# Side-chain replacements in a minibinder for adenylate kinase

The target is adenylate kinase: MNIVFLGPPSVGKGTYTSRIKEKYRILHISTGDIFRENIKNNTNLGQEAKKYMDQGKLVPDEVTINMVKDRLSKDDVKKGYILDGFPRTTPQAEALSEFSKIDVVINFTADESVIIQRVGGRIICKKCSAIFNINNIPPKVENVCDKCGGELYQRDDDKPEAVKKRLKIYEEQTAPLIKYYKEKGLLKTIDANTEDIDSIVQKVIKILDPIQEKSAL

The starting binder is a 68-residue minibinder: NQEEAEELFKEFELKSYMFYYGLLDEIDEMAEGGDHEDQQYYEEFREELLGDFEKQKKAFLEKLKALQ

Here is the predicted structure of the unmutated complex.
């Protein structure tokens, strides 16, 4: 069972993925990890990507597509996977359809105000990089890291103005992609505004159980 | 010239958000849901990506200067 997760920043995809991959015994495959692994291992695709990055140029879509294609050709993905961070554009979705059979695309949605609050609540230890969130995983003592006692801070990128800009671009880029998957009959949308993670995971399971039973046959 | 500079700025802004902030947001979600070792791993990765983004920003600013 091959799944794509879509969603805005801090919608909670990482938390949902952690629960879903364990239940169905499938891999979580992220674009970020694919890129870092190819660069770290100095693969041909990693060398090509690094050439663009070292020149201050954007990595072409073809490089990204080929990294994902190579990752999905490995034997460990045969049990199924959740793909996160790819596709992000319609050309990437079209390329994906040529080398993988996607069973469902789950689109997590949340209001702008919810996303701003979730991202804006993130605070990080300057010393040990431990992550807290004022709204759901707060430190025991204000501005003090539970792990090492270091100072906590908020990134500039997590402030409302930066989040609004990123969210607008995400929505504009994702609209054609949502239309593409809806027209293919693959799209399922889940409202993720609630803080009740178990409720959201159950909605995902209700979508996936019928699909898993069909794939087993 | 000024028209070319405006086109390069628009291209940079859109492409930088499509690539770098897509990855940064993804790794921030993974770090937030992970254990302390995951958080250290993804913070190191985040710093690497921000370094590459600064290189790209410098290259963009040099192009913008050359057109003015």
């Amino acid at each position: 069972m091959n799944i794509v997760f879509l969603g805005p920043p801090s919608v909670g995809k990482g938390t949902y993925t952690s629960r879903i991959k364990e239940k169905y015994r499938i891999l979580h495959i992220s674009t970020g990890d694919i890129f870092r692994e190819n660069i770290k291992n100095n693969t041909n695709l990693g060398q090509e990507a690094k050439k663009y990055m070292d020149q201050g140029k954007l990595v072409p879509d073809e490089v990204t597509i080929n990294m994902v294609k190579d990752r999905l050709s490995k034997d460990d993905v045969k049990k199924g996977y959740i793909l996160d961070g790819f596709p992000r554009t319609t050309p990437q979705a079209e390329a994906l359809s040529e080398f993988s059979k996607i069973d469902v695309v789950i689109n997590f949605t949340a209001d702008e105000s919810v996303i701003i609050q979730r991202v804006g609540g993130r605070i990080i230890c300057k010393k040990c990089s431990a992550i807290f969130n004022i709204n759901n995983i707060p430190p025991k003592v204000e501005n003090v890291c539970d792990k090492c006692g270091g100072e906590l801070y908020q990134r500039d990128d997590d402030k409302p103005e930066a989040v609004k800009k990123r969210l607008k671009i995400y929505e504009e880029q994702t609209a054609p992609l949502i239309k593409y998957y809806k027209e293919k009959g693959l799209l399922k949308t889940i409202d993720a505004n609630t803080e009740d993670i178990d409720s959201i995971v159950q909605k995902v399971i209700k979508i996936l159980d019928p699909i898993q039973e069909k794939s087993a046959l | 010239n000024q028209e070319e500079a405006e086109e390069l700025f628009k291209e940079f802004e859109l492409k930088s958000y499509m690539f770098y902030y897509g990855l940064l947001d993804e790794i921030d979600e993974m770090a937030e849901g992970g254990d302390h070792e995951d958080q250290q791993y993804y913070e190191e990765f985040r710093e690497e990506l921000l370094g590459d983004f600064e290189k790209q920003k410098k290259a963009f600013l040099e192009k913008l200067k050359a057109l003015q």

All structures and binding effects described here are predicted by computation, and none has been measured.

## Trial 1: Tyr20 to Trp, Asp25 to Glu, Glu48 to Arg, Leu49 to Phe

These binder replacements are together predicted to be harmful, so the starting design remains the parent sequence, the best so far. Trp20 packs against target Met53 and Val59, where tyrosine only grazed Met53. The longer Glu25 moves its salt bridge from target Arg166 to Arg122, while Arg48 gives up the bridge to target Arg36. Position 49 makes no lasting contact either way. The whole binder also shifts, so no single cause stands out.

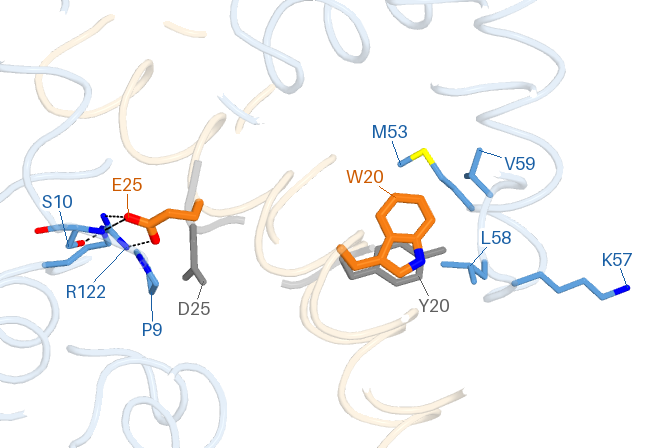
Asp25 to Glu and Tyr20 to Trp near target Pro9, Ser10, Met53, Val59 and Arg122, with old side chains gray, new ones orange and target residues blue. Only one of the repeated predictions is pictured each time, with dashes for its possible hydrogen bonds; the discussion ignores those that don't recur across predictions.

## Trial 2: Met18 to Ala, Glu29 to Asp

The pair is predicted to be helpful and enters the parent sequence. Ala18 loses methionine's packing on target Gln173 and its backbone hydrogen bond to target Arg88. Asp29 keeps the salt bridge to target Lys13, but of glutamate's hydrogen bonds along that loop's backbone it retains only the one to Ser10. Shorter side chains may fit more easily, though the contacts do not explain the gain.

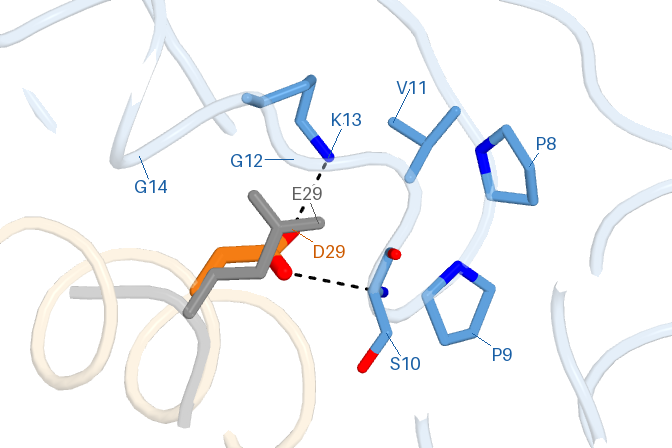
Glu29 to Asp beside the target stretch from Pro8 to Gly14.

## Trial 3: Asp52 to Arg

This charge reversal is predicted to be harmless, with no real gain, and is not kept. Aspartate pairs with target Lys50 and packs on Met53, but lies near the like-charged Asp54. Arginine simply packs on Lys50. Losing an attraction and a repulsion together may roughly cancel.

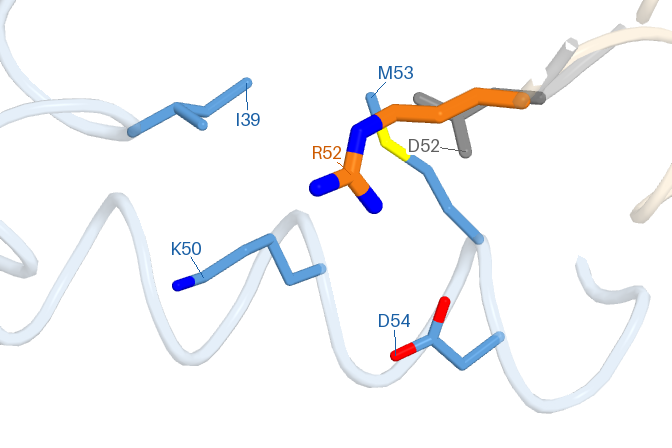
Asp52 to Arg near target Lys50, Met53 and Asp54.

## Trial 4: Ala31 to Gly, Gln39 to Asn, Glu43 to Ile, Gln56 to Asp

The combination is predicted to be harmful and is dropped. The shorter Asn39 loses glutamine's packing and backbone hydrogen bond at target Ile131. Ile43 still touches target Ser129 but cannot form a salt bridge with Arg155, and Asp56 keeps target Gly56 while losing Lys57. Position 31 hardly meets the target, though glycine can destabilize a helix. Any of these could contribute.

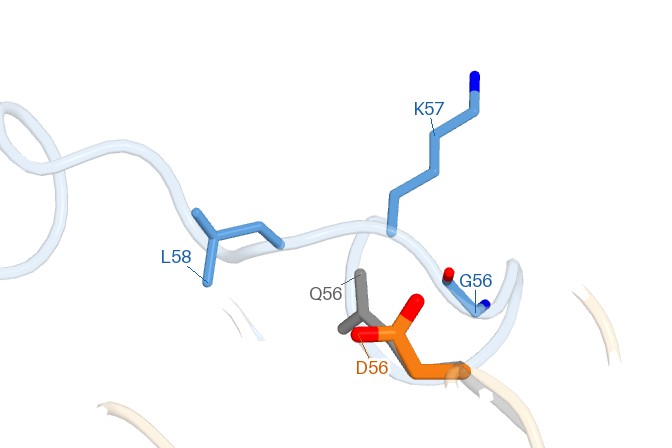
Gln56 to Asp beside target Gly56, Lys57 and Leu58.

## Trial 5: Gln39 to Thr, Tyr41 to Glu, Phe45 to Gln, Gln56 to Glu

Predicted to be harmless but no better, this set leaves the parent sequence unchanged. Thr39 stays against target Ile131 and hydrogen bonds to the backbone of Ser129 and Ala130. Glu56 gains a hydrogen bond to the backbone of target Leu58. Meanwhile, Glu41 loses tyrosine's hold on target Arg36, and Gln45 keeps Arg36 but loses Gly32. The new polar contacts may offset the lost aromatic packing.

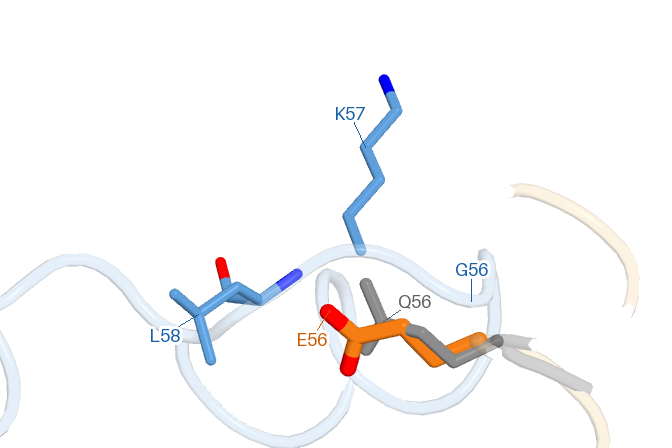
Gln56 to Glu beside target Gly56, Lys57 and Leu58.

## Trial 6: Tyr17 to Gln, Glu26 to Asp

These replacements are predicted to be harmless, making little difference, and are not adopted. Gln17 retains target Ile169 but loses the ring's packing on Lys165 and Arg166. Asp26 no longer reaches target Ser30 or Thr31, yet keeps the hydrogen bond to Gly32's backbone and the salt bridge to Arg88. Neither long side chain appears essential.

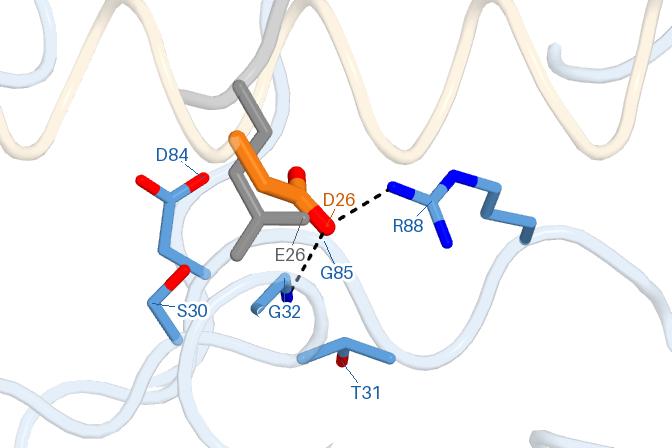
Glu26 to Asp among target Ser30, Thr31, Gly32, Asp84 and Arg88.

## Trial 7: Gln56 to Ser

Serine is predicted to be helpful here and joins the parent sequence. Glutamine lies against target Gly56 and Lys57, whereas serine hydrogen bonds to the backbone of target Met53. A short hydroxyl side chain can make such a bond with little loss of flexibility, which may contribute. Binder Asp29 also moves its backbone hydrogen bonding from target Ser10 to Lys13 and Gly14, so the benefit need not be local.

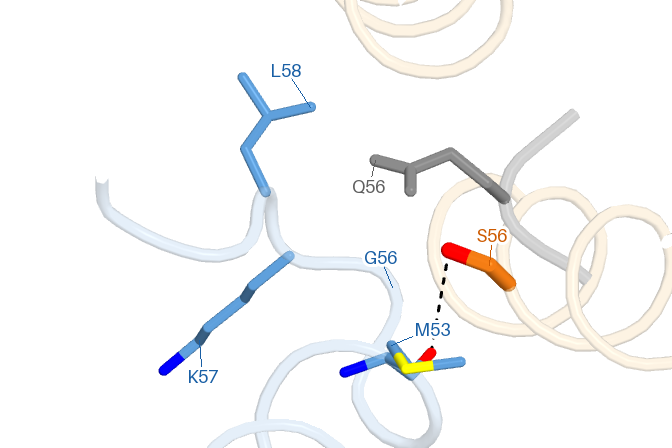
Gln56 to Ser near target Met53, Gly56, Lys57 and Leu58.

## Trial 8: Phe12 to Glu, Leu23 to Tyr

The two are predicted to be very harmful and are discarded. Glu12 loses phenylalanine's packing along target Gly56, Lys57 and Leu58. Tyr23 keeps leucine's contacts with target Thr31 and Phe35 and extends to Gly32 and Arg88. A charge may suit position 12 poorly, or the ring may crowd position 23, but the trial cannot separate these explanations.

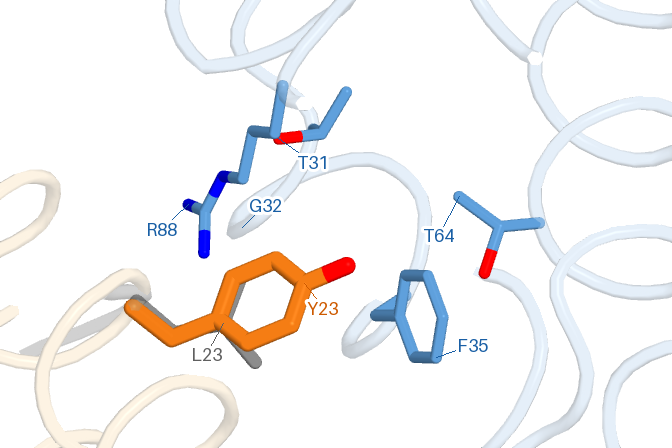
Leu23 to Tyr among target Thr31, Gly32, Phe35 and Arg88.

## Trial 9: Phe19 to Leu, Lys63 to Phe

This pair is predicted to be strongly harmful, and the parent sequence stands. Phe19 rests on the hydrophobic target residues Phe35 and Val59, and the smaller leucine holds neither. Phe63 loses lysine's hydrogen bond to the backbone of target Gln55 and finds no new partner. Leaving the hydrophobic patch unfilled is a plausible cause, although both replacements remove contacts.

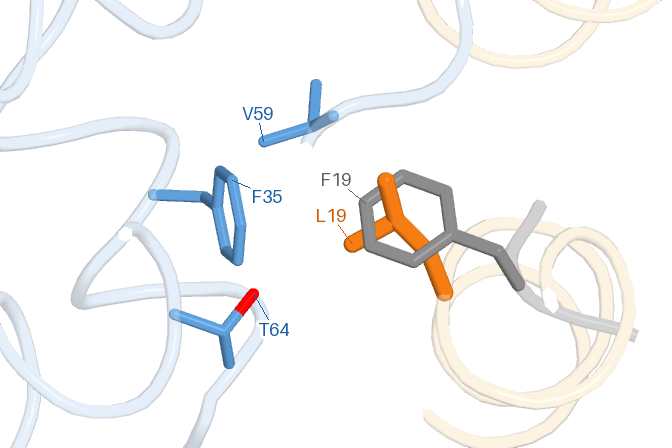
Phe19 to Leu near target Phe35, Val59 and Thr64.

## Trial 10: Ala18 to Thr, Glu26 to Tyr, Asp29 to Tyr, Glu32 to Lys

The set is predicted to be severely harmful and is set aside. The variant cannot be placed reliably on the target, so its contacts are unknown. In the parent sequence, Ala18 makes little contact, while Glu26, Asp29 and Glu32 form salt bridges with target Arg88, Lys13 and Arg122, respectively. Removing these acids while adding bulky rings probably spoils both charge matching and fit.

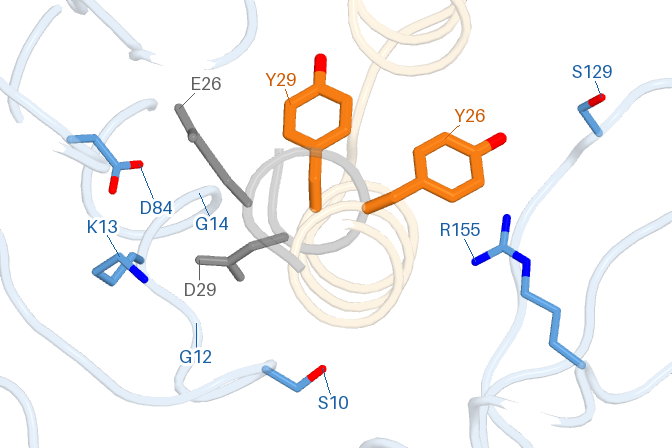
Glu26 to Tyr and Asp29 to Tyr, with the variant laid onto the parent sequence's pose, near target Ser10, Lys13, Gly14 and Asp84.

## Trial 11: Gly33 to Asn

Asparagine is predicted to be harmless, with binding essentially unchanged, so glycine stays. Gly33 only brushes the target, whereas Asn33 packs on target Gly14 and hydrogen bonds to Thr15. Binder Asp29, however, loses its bond to the backbone of target Lys13. New hydrogen bonds need not bring a net gain.

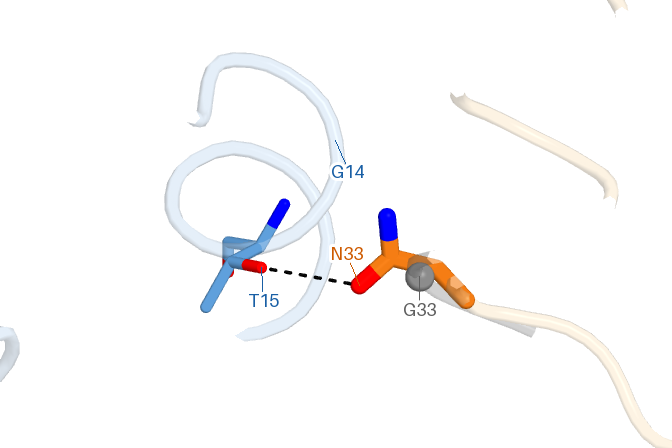
Gly33 to Asn beside target Gly14 and Thr15.

## Trial 12: Leu50 to Tyr

This single replacement is predicted to be very harmful and is not retained. Both side chains only skim target Asp157, so direct contacts do not explain the result. Elsewhere, binder Phe12 loses target Gly56 and Lys57, and binder Leu14 loses target Ile169, while other contacts form. The larger ring may disturb how the binder's helices sit together.

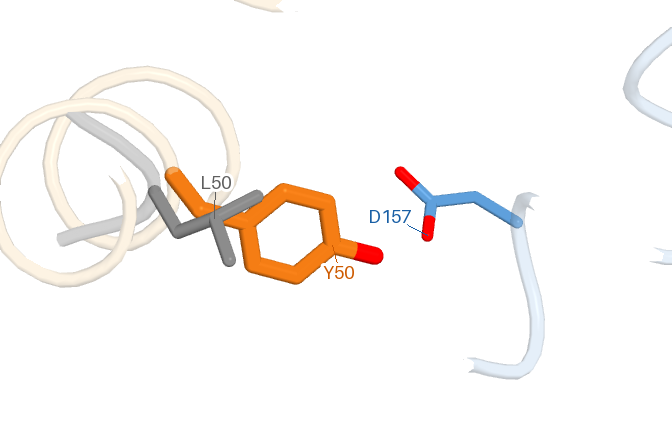
Leu50 to Tyr near target Asp157.

## Trial 13: Tyr17 to Glu, Glu26 to Thr, Glu48 to Phe, Asp52 to Arg

Together these are predicted to be helpful, and all pass into the parent sequence. Glu17 forms a salt bridge with target Lys165 and still packs on Ile169. Thr26 gives up the bridge to target Arg88, but keeps the hydrogen bond to Gly32's backbone and removes a negative charge beside Asp84.

Phe48 trades a salt bridge with target Arg36 for packing on Ile39, Lys50 and Met53, a largely nonpolar surface suited to a ring. Arg52 now pairs with target Asp54, though it lies near the like-charged Lys50. It brought no gain alone in trial 3, so the benefit probably comes from the other replacements or from their combination.

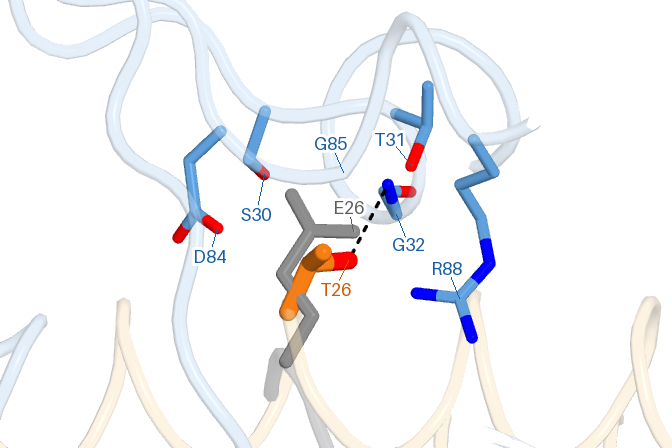
Glu26 to Thr among target Ser30, Thr31, Gly32, Asp84 and Arg88.

## Trial 14: Phe12 to Met, Asp25 to Glu

The prediction for this pair is harmless, without improvement, and it is not kept. Phe12 by now packs only on target Leu58, and methionine loses that contact, apparently at little cost. Glu25 stays on target Pro9 and switches its salt bridge from Arg166 to Arg88. The surrounding arginines seem to offer partners to an acid of either length.

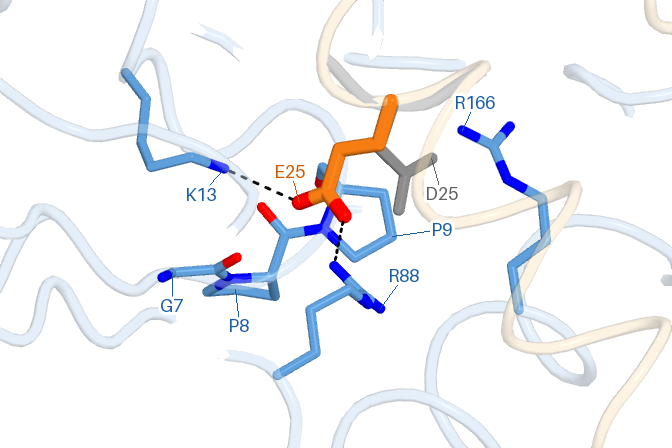
Asp25 to Glu near target Pro9, Lys13, Arg88 and Arg166.

## Trial 15: Gly22 to Asp, Glu32 to Arg, Tyr41 to Phe, Ser56 to Ala

The group is predicted to be harmless, about level with the parent sequence, and is not carried forward. Asp22 adds a salt bridge to target Arg88, which glycine scarcely touched. Arg32 still packs on target Gly14 and Thr15, but loses glutamate's hydrogen bonds to their backbone and sits near the positive Arg122. Phe41 keeps its packing on target Arg36 without tyrosine's hydrogen bonds, and Ala56 loosens contact with target Gly56. The new bridge may compensate for these losses.

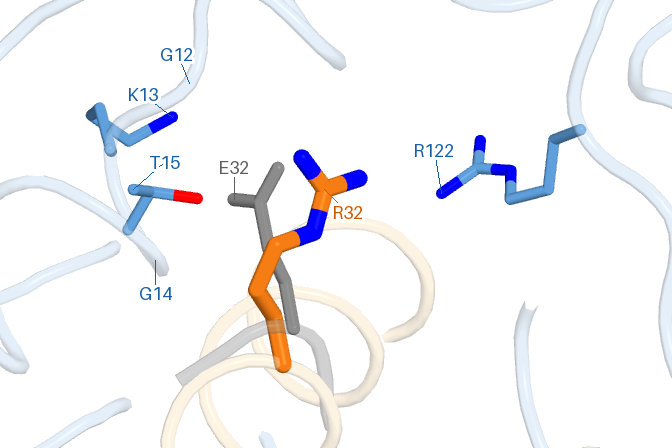
Glu32 to Arg near target Gly14, Thr15 and Arg122.

## Trial 16: Phe12 to Leu, Tyr21 to Gly, Gln40 to Leu, Glu43 to Asn

These replacements are predicted to be harmless, with no clear change, and the parent sequence stays. Leu12 only grazes target Leu58, and Gly21 loses the ring's packing on target Arg166 and Ile169. Leu40 swaps a hydrogen bond to target Cys128's backbone for packing on Ser129. Asn43 hydrogen bonds to that serine instead of pairing with target Arg155. The contacts do not explain why so much loss is tolerated.

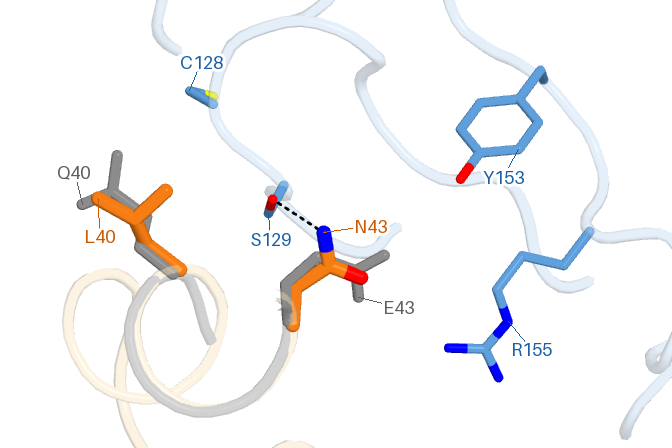
Glu43 to Asn and Gln40 to Leu near target Cys128, Ser129, Tyr153 and Arg155.

## The resulting design

The best design overall comes from trial 13: NQEEAEELFKEFELKSEAFYYGLLDTIDDMAEGGDHEDQQYYEEFREFLLGRFEKSKKAFLEKLKALQ

It carries Tyr17 to Glu, Met18 to Ala, Glu26 to Thr, Glu29 to Asp, Glu48 to Phe, Asp52 to Arg and Gln56 to Ser. It is predicted to bind far better than the starting design, and its interface is modelled with confidence.

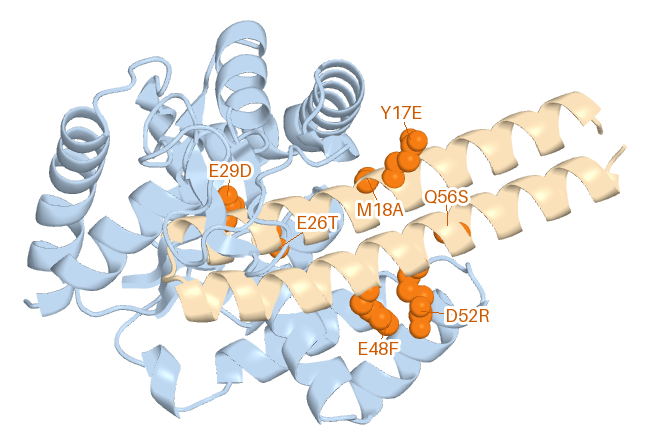
The whole final complex, with the target pale blue, the binder pale orange and side chains that differ from the start as orange spheres.

## What this target wants from a binder

The predictions favor hydrophobic side chains against target Phe35, Val59, Ile39 and Met53, supplied by binder Phe19, Leu23 and Phe48. They also favor acids at binder positions 17, 25, 28 and 29, facing target Lys165, Arg166, Arg155 and Lys13. Most of this evidence comes from grouped replacements or retained contacts, so individual contributions remain uncertain.

Small polar residues suit binder position 26, against the backbone of target Gly32, and position 56, where serine in place of glutamine is the only predicted gain from a lone replacement. Arg52 can pair with target Asp54 but appears insufficient alone. Binder positions 21, 33 and 41 seem tolerant.

The predictions argue most directly against tyrosine at binder position 50, even though it hardly touches the target. They also disfavor rings at 26 and 29 in a set that reverses the charge at 32, Glu12 together with Tyr23, and Leu19 together with Phe63.